# A nanobody against a DUF3515 family protein

The surface covered by this nanobody was a patch of strands, helices and adjoining loops on a DUF3515 family protein from Tetrasphaera. All structures and effects described here came from computation, and none from experiment.

Target sequence: MASPLTACGNGSVGLAVPSHAGAAACARMPWPTALGELTARSTDPADPAVAAWGDPAVIARCGLTPPGPTTDPCITVDGTDWIIRELSDGAAFTTFGTDPAVEVLIPRAYAPEPMLLTDFDAAVATLPTTGRRCVGKSAG

Starting nanobody: EVQLVESGGGLVQAGESLRLSCAASGSLSNAALAGWYRQPPGKQREGVAAILNFDPIFYAESVKGRFAISKANAKNTVYLQMNSLRPEDTAVYYCKVSINFRNYWGQGTQVTVSS

Structure prediction before any mutation:
Amino acid sequence: MASPLTACGNGSVGLAVPSHAGAAACARMPWPTALGELTARSTDPADPAVAAWGDPAVIARCGLTPPGPTTDPCITVDGTDWIIRELSDGAAFTTFGTDPAVEVLIPRAYAPEPMLLTDFDAAVATLPTTGRRCVGKSAG
Amino acid sequence: EVQLVESGGGLVQAGESLRLSCAASGSLSNAALAGWYRQPPGKQREGVAAILNFDPIFYAESVKGRFAISKANAKNTVYLQMNSLRPEDTAVYYCKVSINFRNYWGQGTQVTVSS
Repeated sequence: MASPLTACGNGSVGLAVPSHAGAAACARMPWPTALGELTARSTDPADPAVAAWGDPAVIARCGLTPPGPTTDPCITVDGTDWIIRELSDGAAFTTFGTDPAVEVLIPRAYAPEPMLLTDFDAAVATLPTTGRRCVGKSAG
Repeated sequence: EVQLVESGGGLVQAGESLRLSCAASGSLSNAALAGWYRQPPGKQREGVAAILNFDPIFYAESVKGRFAISKANAKNTVYLQMNSLRPEDTAVYYCKVSINFRNYWGQGTQVTVSS
């Protein structure tokens, strides 16, 4: 309804909406309004289950199938396990132990990437948990 | 409530070293993340180094190989050893820890590297 601002050249962040983005938990994700110094950007398509910040963009998506057991590195940030997958231009962090899962893509320009994950604590805390932890980590 | 106090900043010449300290008023044994950010003059705050509890250490690309983060739980202190300093390392350096779903920040310490 509201007209988009006429900001030519400031493209929306293109992304794929995950298969389970329609889950109730994803429909009202409390994404951070800012990510450190990075400001929110529009996405294409627009969907409450996805969000983006900064340039180059940090991209968060809710609605992924929970990952299965993996040997990929796993870190714990404020009680949430994140599986790390290295990319050529950054890293992907996917929650382990939530259903649906959330993925955050962080460009290498923002290394050390895990420092941004603490800003997602409120969002991921709203997700249903499976009670599972990454291999080699105990609950709690 | 945890308070963080940074120290060890100052004026140094390029190529020299400094060691920053971040003293916490509470235990760091269960901190999910401890790290350092910096804000160069006229720029946005940027991450420098992070150490997670029982997990690997992460660095910004611009400091990798020159800076080393460590945590001494017995002293409730996080350190940043900064070697081979360059003028572009000039910034206010801030300590950050995350404990029990809360983020805590220090007030910062100035590091100035002259050429």

Residues are numbered sequentially along each chain, not by an antibody scheme. At the start, the binder's CDR2 loop lay against target Ile75 and Ile84, its Leu33, Tyr37 and Ala50 gathered around target Met115, and its CDR3 reached target Asp78, Thr118 and Asp121. Each mutant was made from the best design so far, the incumbent, and compared with it.

## CDR2 and the target's strands

Per the model, L52I probably lowered affinity for the target. Binder Leu52 had rested against target Ile75, and the mutant could not be docked with confidence. Isoleucine branches closer to the backbone than leucine, so its shape may have suited this spot less well.

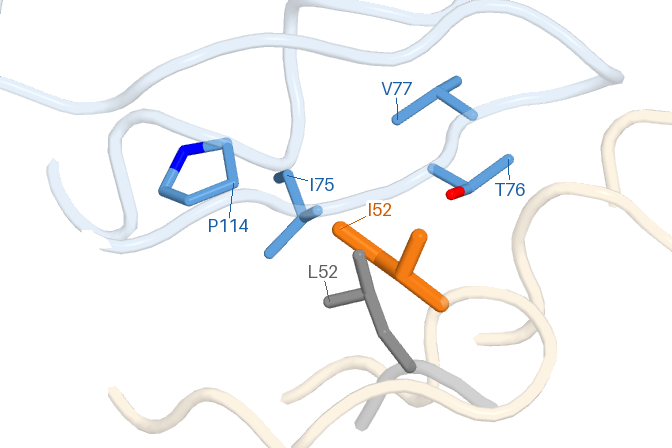
L52I near target Ile75, Val77 and Pro114, with the old side chain gray, the new one orange and target residues blue. Throughout, dashed lines are the polar contacts of just the one model drawn; the text counts only contacts that most of the models share.

For F58M+Y59W, predicted affinity declined from that of the incumbent. Binder Phe58 had covered target Ile75, Ile84, Pro112 and Pro114, whereas its neighbor Tyr59 only grazed Ala111 and Pro112. No reliable pose emerged. Losing a flat ring from a hydrophobic patch was a plausible cause, but the two edits were not separated.

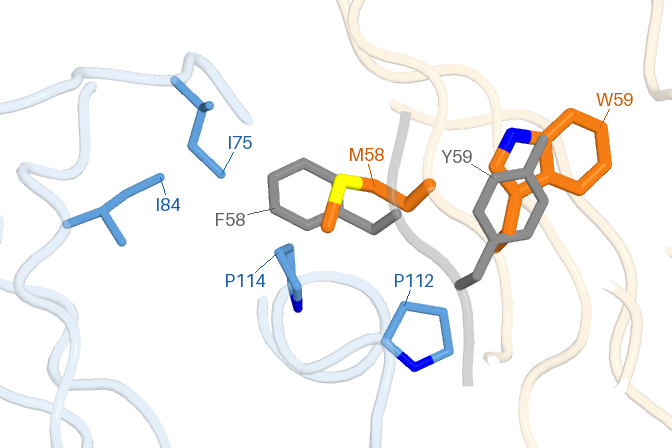
F58M+Y59W beside target Ile75, Ile84, Pro112 and Pro114.

With D55Q, the binder's modelled affinity was lowered. Binder Asp55 had touched target Ile75, hydrogen-bonded to the Thr76 backbone and formed a salt bridge with Lys137. Glutamine is longer and uncharged, and the mutant's placement became uncertain.

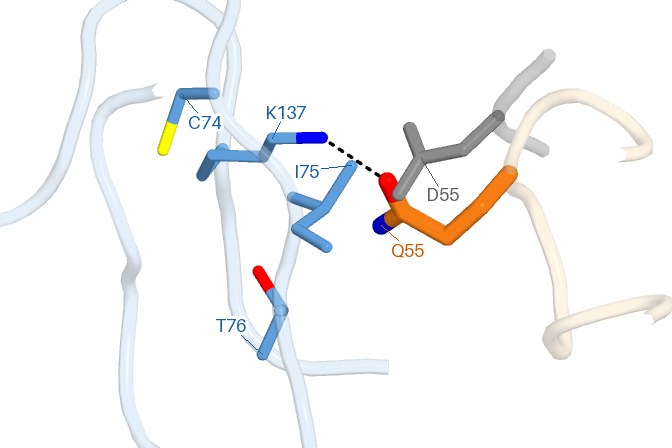
D55Q with target Ile75, Thr76 and Lys137.

The D55E form also performed worse than the incumbent in the prediction, again without a trustworthy pose. Glutamate kept the charge but added a methylene group. Together, the two mutants suggested that aspartate's short reach mattered in this arrangement of the loop.

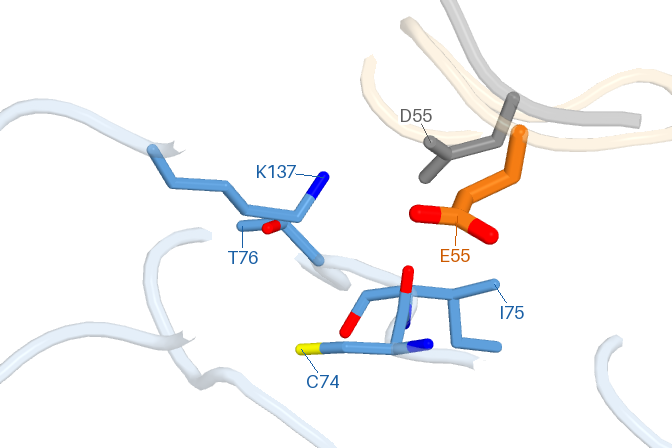
D55E, laid onto the earlier design's pose, near target Ile75, Thr76 and Lys137.

With P56D, binding was expected to increase greatly, and this mutant became the incumbent. Binder Pro56 had made no consistent contact, but Asp56 lay against target Ile75 and formed a salt bridge with Lys137.

The rest of the loop shifted its contacts too. Binder Asn53 and Phe54 met target Thr76, and Asn53 hydrogen-bonded to the Asp78 backbone. Binder Asp55 gave up its hold on target Ile75 and Thr76, and Phe58 left Pro112. The gain may have reflected both the new charge and the release of proline's backbone constraint.

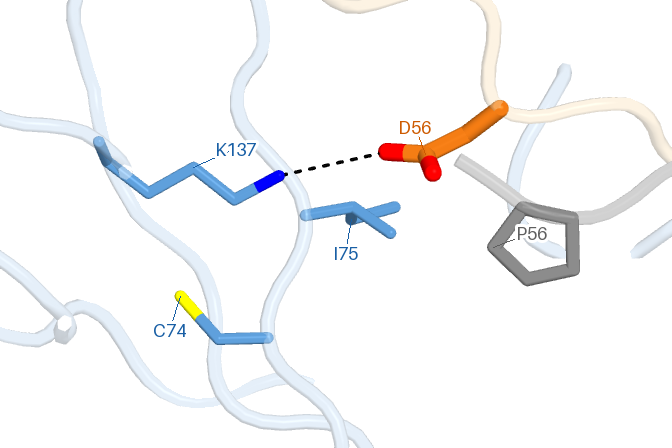
P56D with target Cys74, Ile75 and Lys137.

According to the model, F54V probably weakened binding. Binder Phe54 had leaned on target Thr76 and Lys137, while the smaller valine found no lasting partner. Binder Leu52 gained contact with target Pro114, but the Asn53 hydrogen bond and the Asp56 salt bridge disappeared.

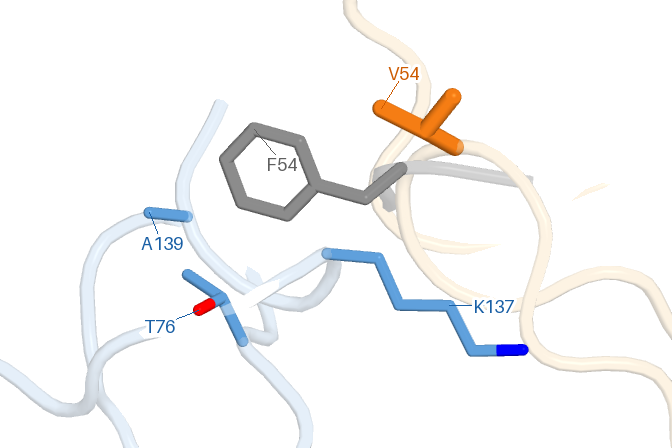
F54V near target Thr76 and Lys137.

F54P likewise brought a decline in computed affinity. Proline only brushed target Thr76, the same polar links were lost, and binder Asn53 also left Thr76. Valine and proline both restrict the backbone, which may have kept the neighboring residues from their partners.

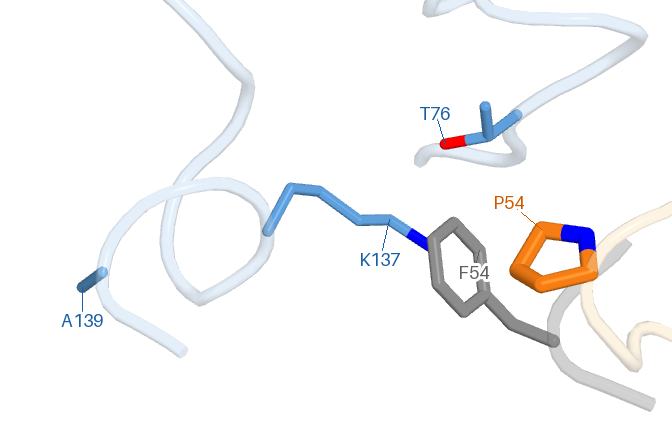
F54P near target Thr76 and Lys137.

With F54E, predicted affinity was neither raised nor lowered appreciably, and the incumbent stayed. Glutamate made no persistent contact, and the hydrogen bonds from binder Asn53 to target Asp78 and from binder Lys96 to target Thr118 lapsed. The Asp56 salt bridge survived, however. The ring at position 54 thus seemed dispensable, perhaps provided that its replacement left the loop's other side chains suitably placed.

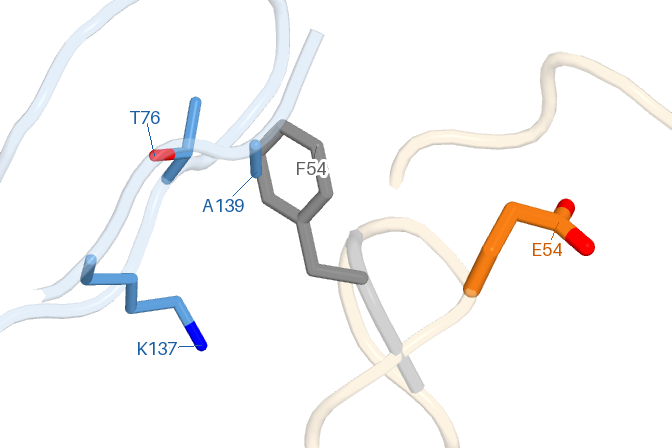
F54E near target Thr76 and Lys137.

The N53Y form was predicted to perform worse than the incumbent. Binder Asn53 had contacted target Thr76 and the Asp78 backbone, but tyrosine merely skimmed Thr76. Although binder Leu52 gained target Ile75 and Pro114, Phe101 in CDR3 lost its hydrogen bond to Asp78 and its contacts with Ala122 and Ala125. The bulky ring may have disturbed the seating of both loops.

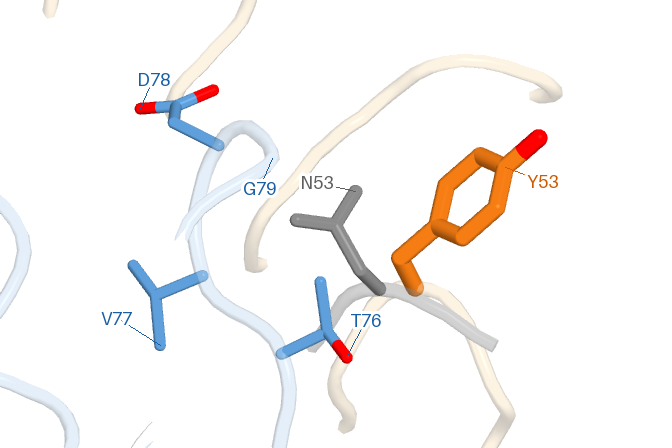
N53Y alongside target Thr76, Val77 and Asp78.

## CDR3 and CDR2 across the helix and strands

With F101G, binding was expected to decrease sharply. Binder Phe101 had spread over target Asp78, Asp121, Ala122 and Ala125, with its backbone hydrogen-bonded to Asp78. Glycine kept only faint contact with the two aspartates, and binder Asn103 lost its hydrogen bond to target Asp119. Small alanines leave room on a helix for a ring to lie flat, and removing the ring probably uncovered that surface.

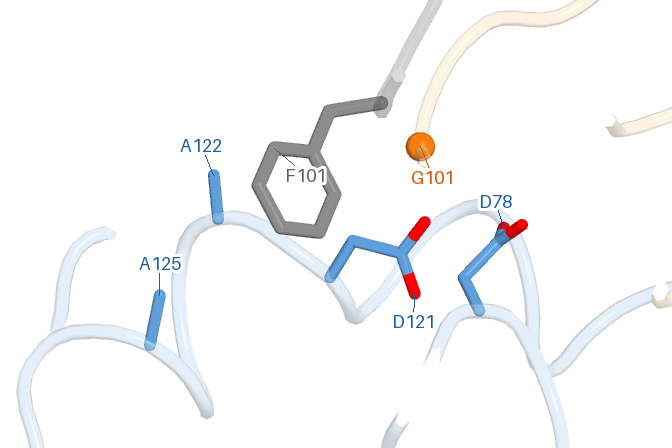
F101G with target Asp78, Asp121, Ala122 and Ala125.

Per the model, D56N+Y59L probably lowered affinity by a large margin, and no dependable pose was found. Asparagine resembles aspartate in size but cannot form the salt bridge that binder Asp56 had made with target Lys137. Binder Tyr59 had been only marginally in touch with target Pro112. The lost charge was the likelier cause, although this pair could not establish it.

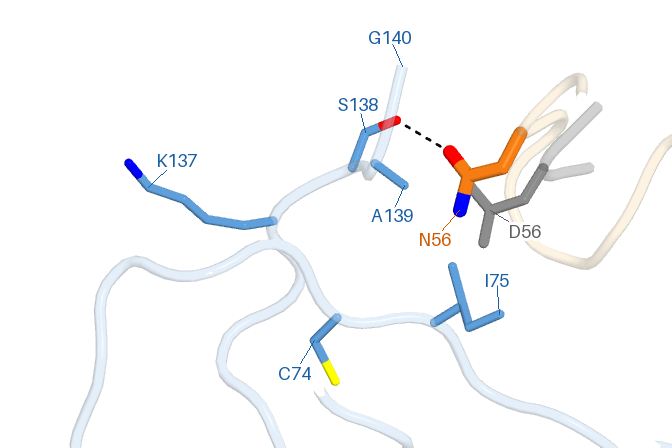
D56N near target Ile75 and Lys137.

D56L alone produced a steep decline in predicted affinity. Leucine still touched target Ile75 but offered Lys137 no charge. Binder Asn53 and Phe54 lost their links to target Asp78 and Thr76, respectively, and new nonpolar contacts elsewhere did not compensate. Set beside proline and asparagine, this suggested that position 56 needed the carboxylate more than hydrophobic bulk.

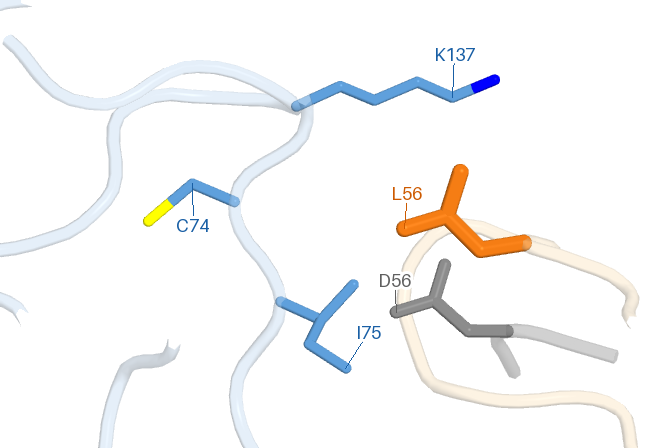
D56L with target Cys74, Ile75 and Lys137.

With S98Q+F101Y, modelled affinity was greatly lowered. Binder Ser98 had sat against target Thr118, whereas Gln98 hydrogen-bonded to Asp78. Binder Tyr101 lay by target Asp78 and Gly79, away from the helix that phenylalanine had covered. The hydrogen bonds from binder Lys96 and Asn103 to that helix also vanished. CDR3 appeared to have been drawn off the helix, though neither edit could be blamed individually.

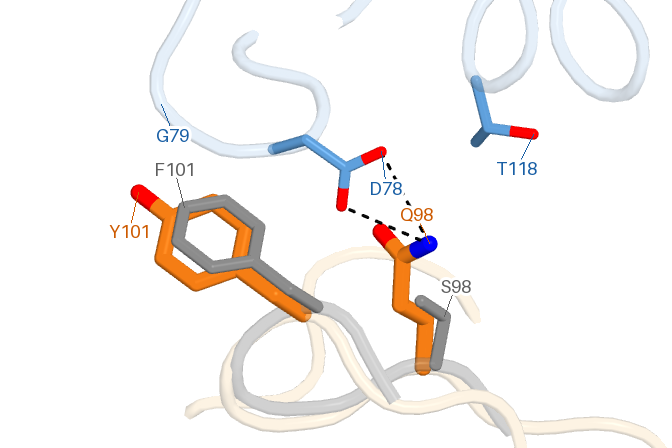
S98Q+F101Y with target Asp78, Gly79 and Thr118, the old binder laid onto the new pose.

The N53G form performed better than the incumbent in the prediction and replaced it. The contacts did not explain this. Glycine hardly reached target Thr76 and lost asparagine's hydrogen bond to Asp78, while binder Phe54 and Asp56 both let go of target Lys137. Only binder Leu52 gained, meeting target Pro114. Given the tyrosine result, a small, flexible residue may have eased strain in the loop.

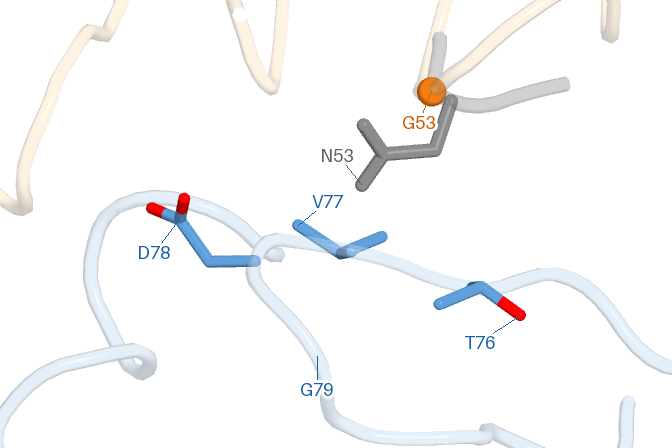
N53G alongside target Thr76, Val77 and Asp78.

With Y59L+F101H, binding was expected to decrease. Binder position 59 stayed at the fringe of target Pro112. Binder Phe101 had rested on target Asp78 and Asp121, and histidine kept the Asp121 contact while hydrogen-bonding to Asp78. The smaller, more polar ring may have been a poorer cover for this surface, but a contribution from Y59L could not be excluded.

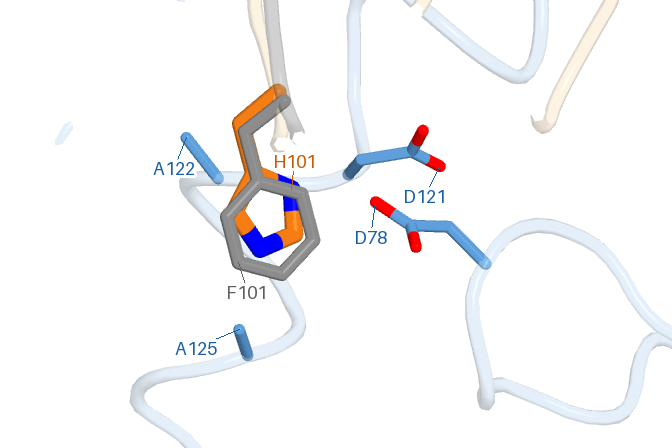
F101H with target Asp78, Asp121, Ala122 and Ala125.

The model indicated that L52F+R102K probably boosted affinity, and both edits were carried forward. In the incumbent, binder Leu52 had touched only target Pro114, whereas Phe52 spanned Ile75, Val77 and Pro114. Binder Ala32 gained target Val77, Phe58 gained Ile84, and the Asp56 salt bridge with Lys137 returned.

Neither arginine nor lysine at binder position 102 engaged the target consistently. A broad ring filling the hydrophobic space between strand and helix was therefore an attractive explanation, but L52F was never tested alone.

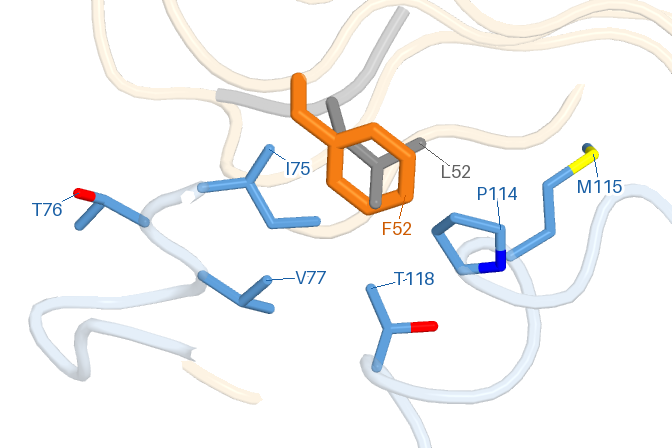
L52F among target Ile75, Val77, Pro114 and Met115.

## CDR1 and its surroundings

L28I showed no real departure from the incumbent in computed affinity and was not kept. Neither side chain made regular contact with the target, so the change in branching presumably had little to disturb.

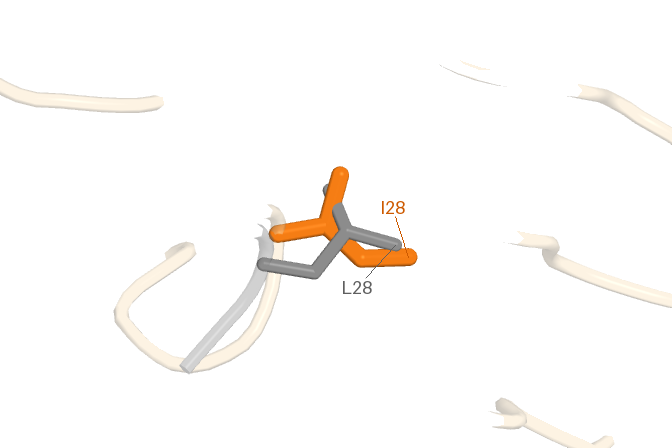
L28I, with no target residue close enough to be drawn.

With L33P, predicted affinity was lowered drastically. Binder Leu33 had nestled against target Met115 and Thr118, and proline retained only Thr118. Binder Ala32, Ala60 and Ser98 also lost contact with target Asp78, Pro112 and Thr118, respectively. Proline probably fell short of the methionine and may have distorted the backbone as well.

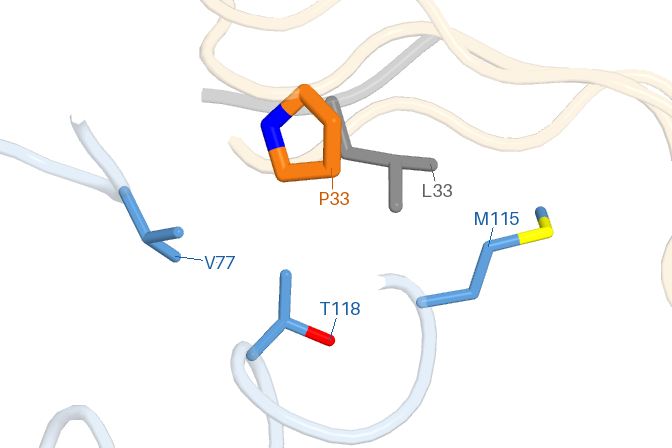
L33P with target Val77, Met115 and Thr118.

## The interface as a whole

The best design combined P56D, N53G and L52F+R102K. It was predicted to bind far better than the starting nanobody, and its interface was modelled with confidence.

Final nanobody: EVQLVESGGGLVQAGESLRLSCAASGSLSNAALAGWYRQPPGKQREGVAAIFGFDDIFYAESVKGRFAISKANAKNTVYLQMNSLRPEDTAVYYCKVSINFKNYWGQGTQVTVSS

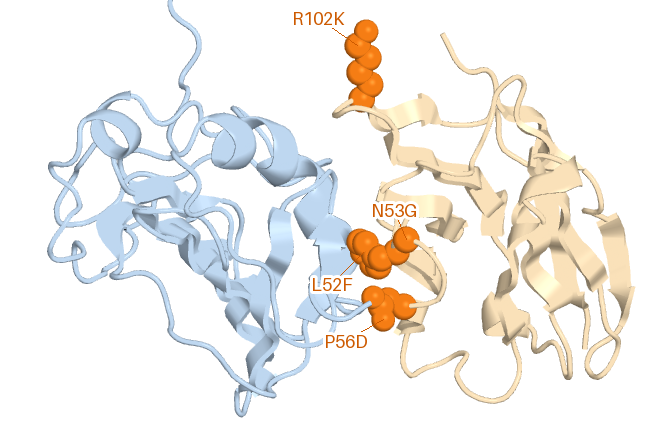
The whole final complex, with the target pale blue, the binder pale orange and side chains that differ from the start as orange spheres.

The predictions favored hydrophobic cover for the center of this site. Binder Phe52 and Phe58 shared the patch formed by target Ile75, Val77, Ile84 and Pro114, while binder Leu33, Tyr37 and Ala50 surrounded target Met115. Binder Phe101 lay across target Asp78 and the helix at Asp121, Ala122 and Ala125. Support for the rings at 52 and 58 came from paired edits and was less direct.

At the rim, the predictions favored aspartate at binder position 56, facing target Lys137, and glycine at 53. Binder Lys96 and Asn103 supplied hydrogen bonds to target Thr118 and Asp119, with the small Ser98 beside Thr118. Position 28 tolerated isoleucine, and position 54 tolerated glutamate.

The changes to avoid, by these predictions, were proline at 33, isoleucine at 52, a bulky ring at 53, valine or proline at 54, an uncharged residue at 56 and removal of the ring at 101. Longer side chains at 55 were disfavored in the starting loop, and more polar rings at 101 fared poorly in the pairs tested.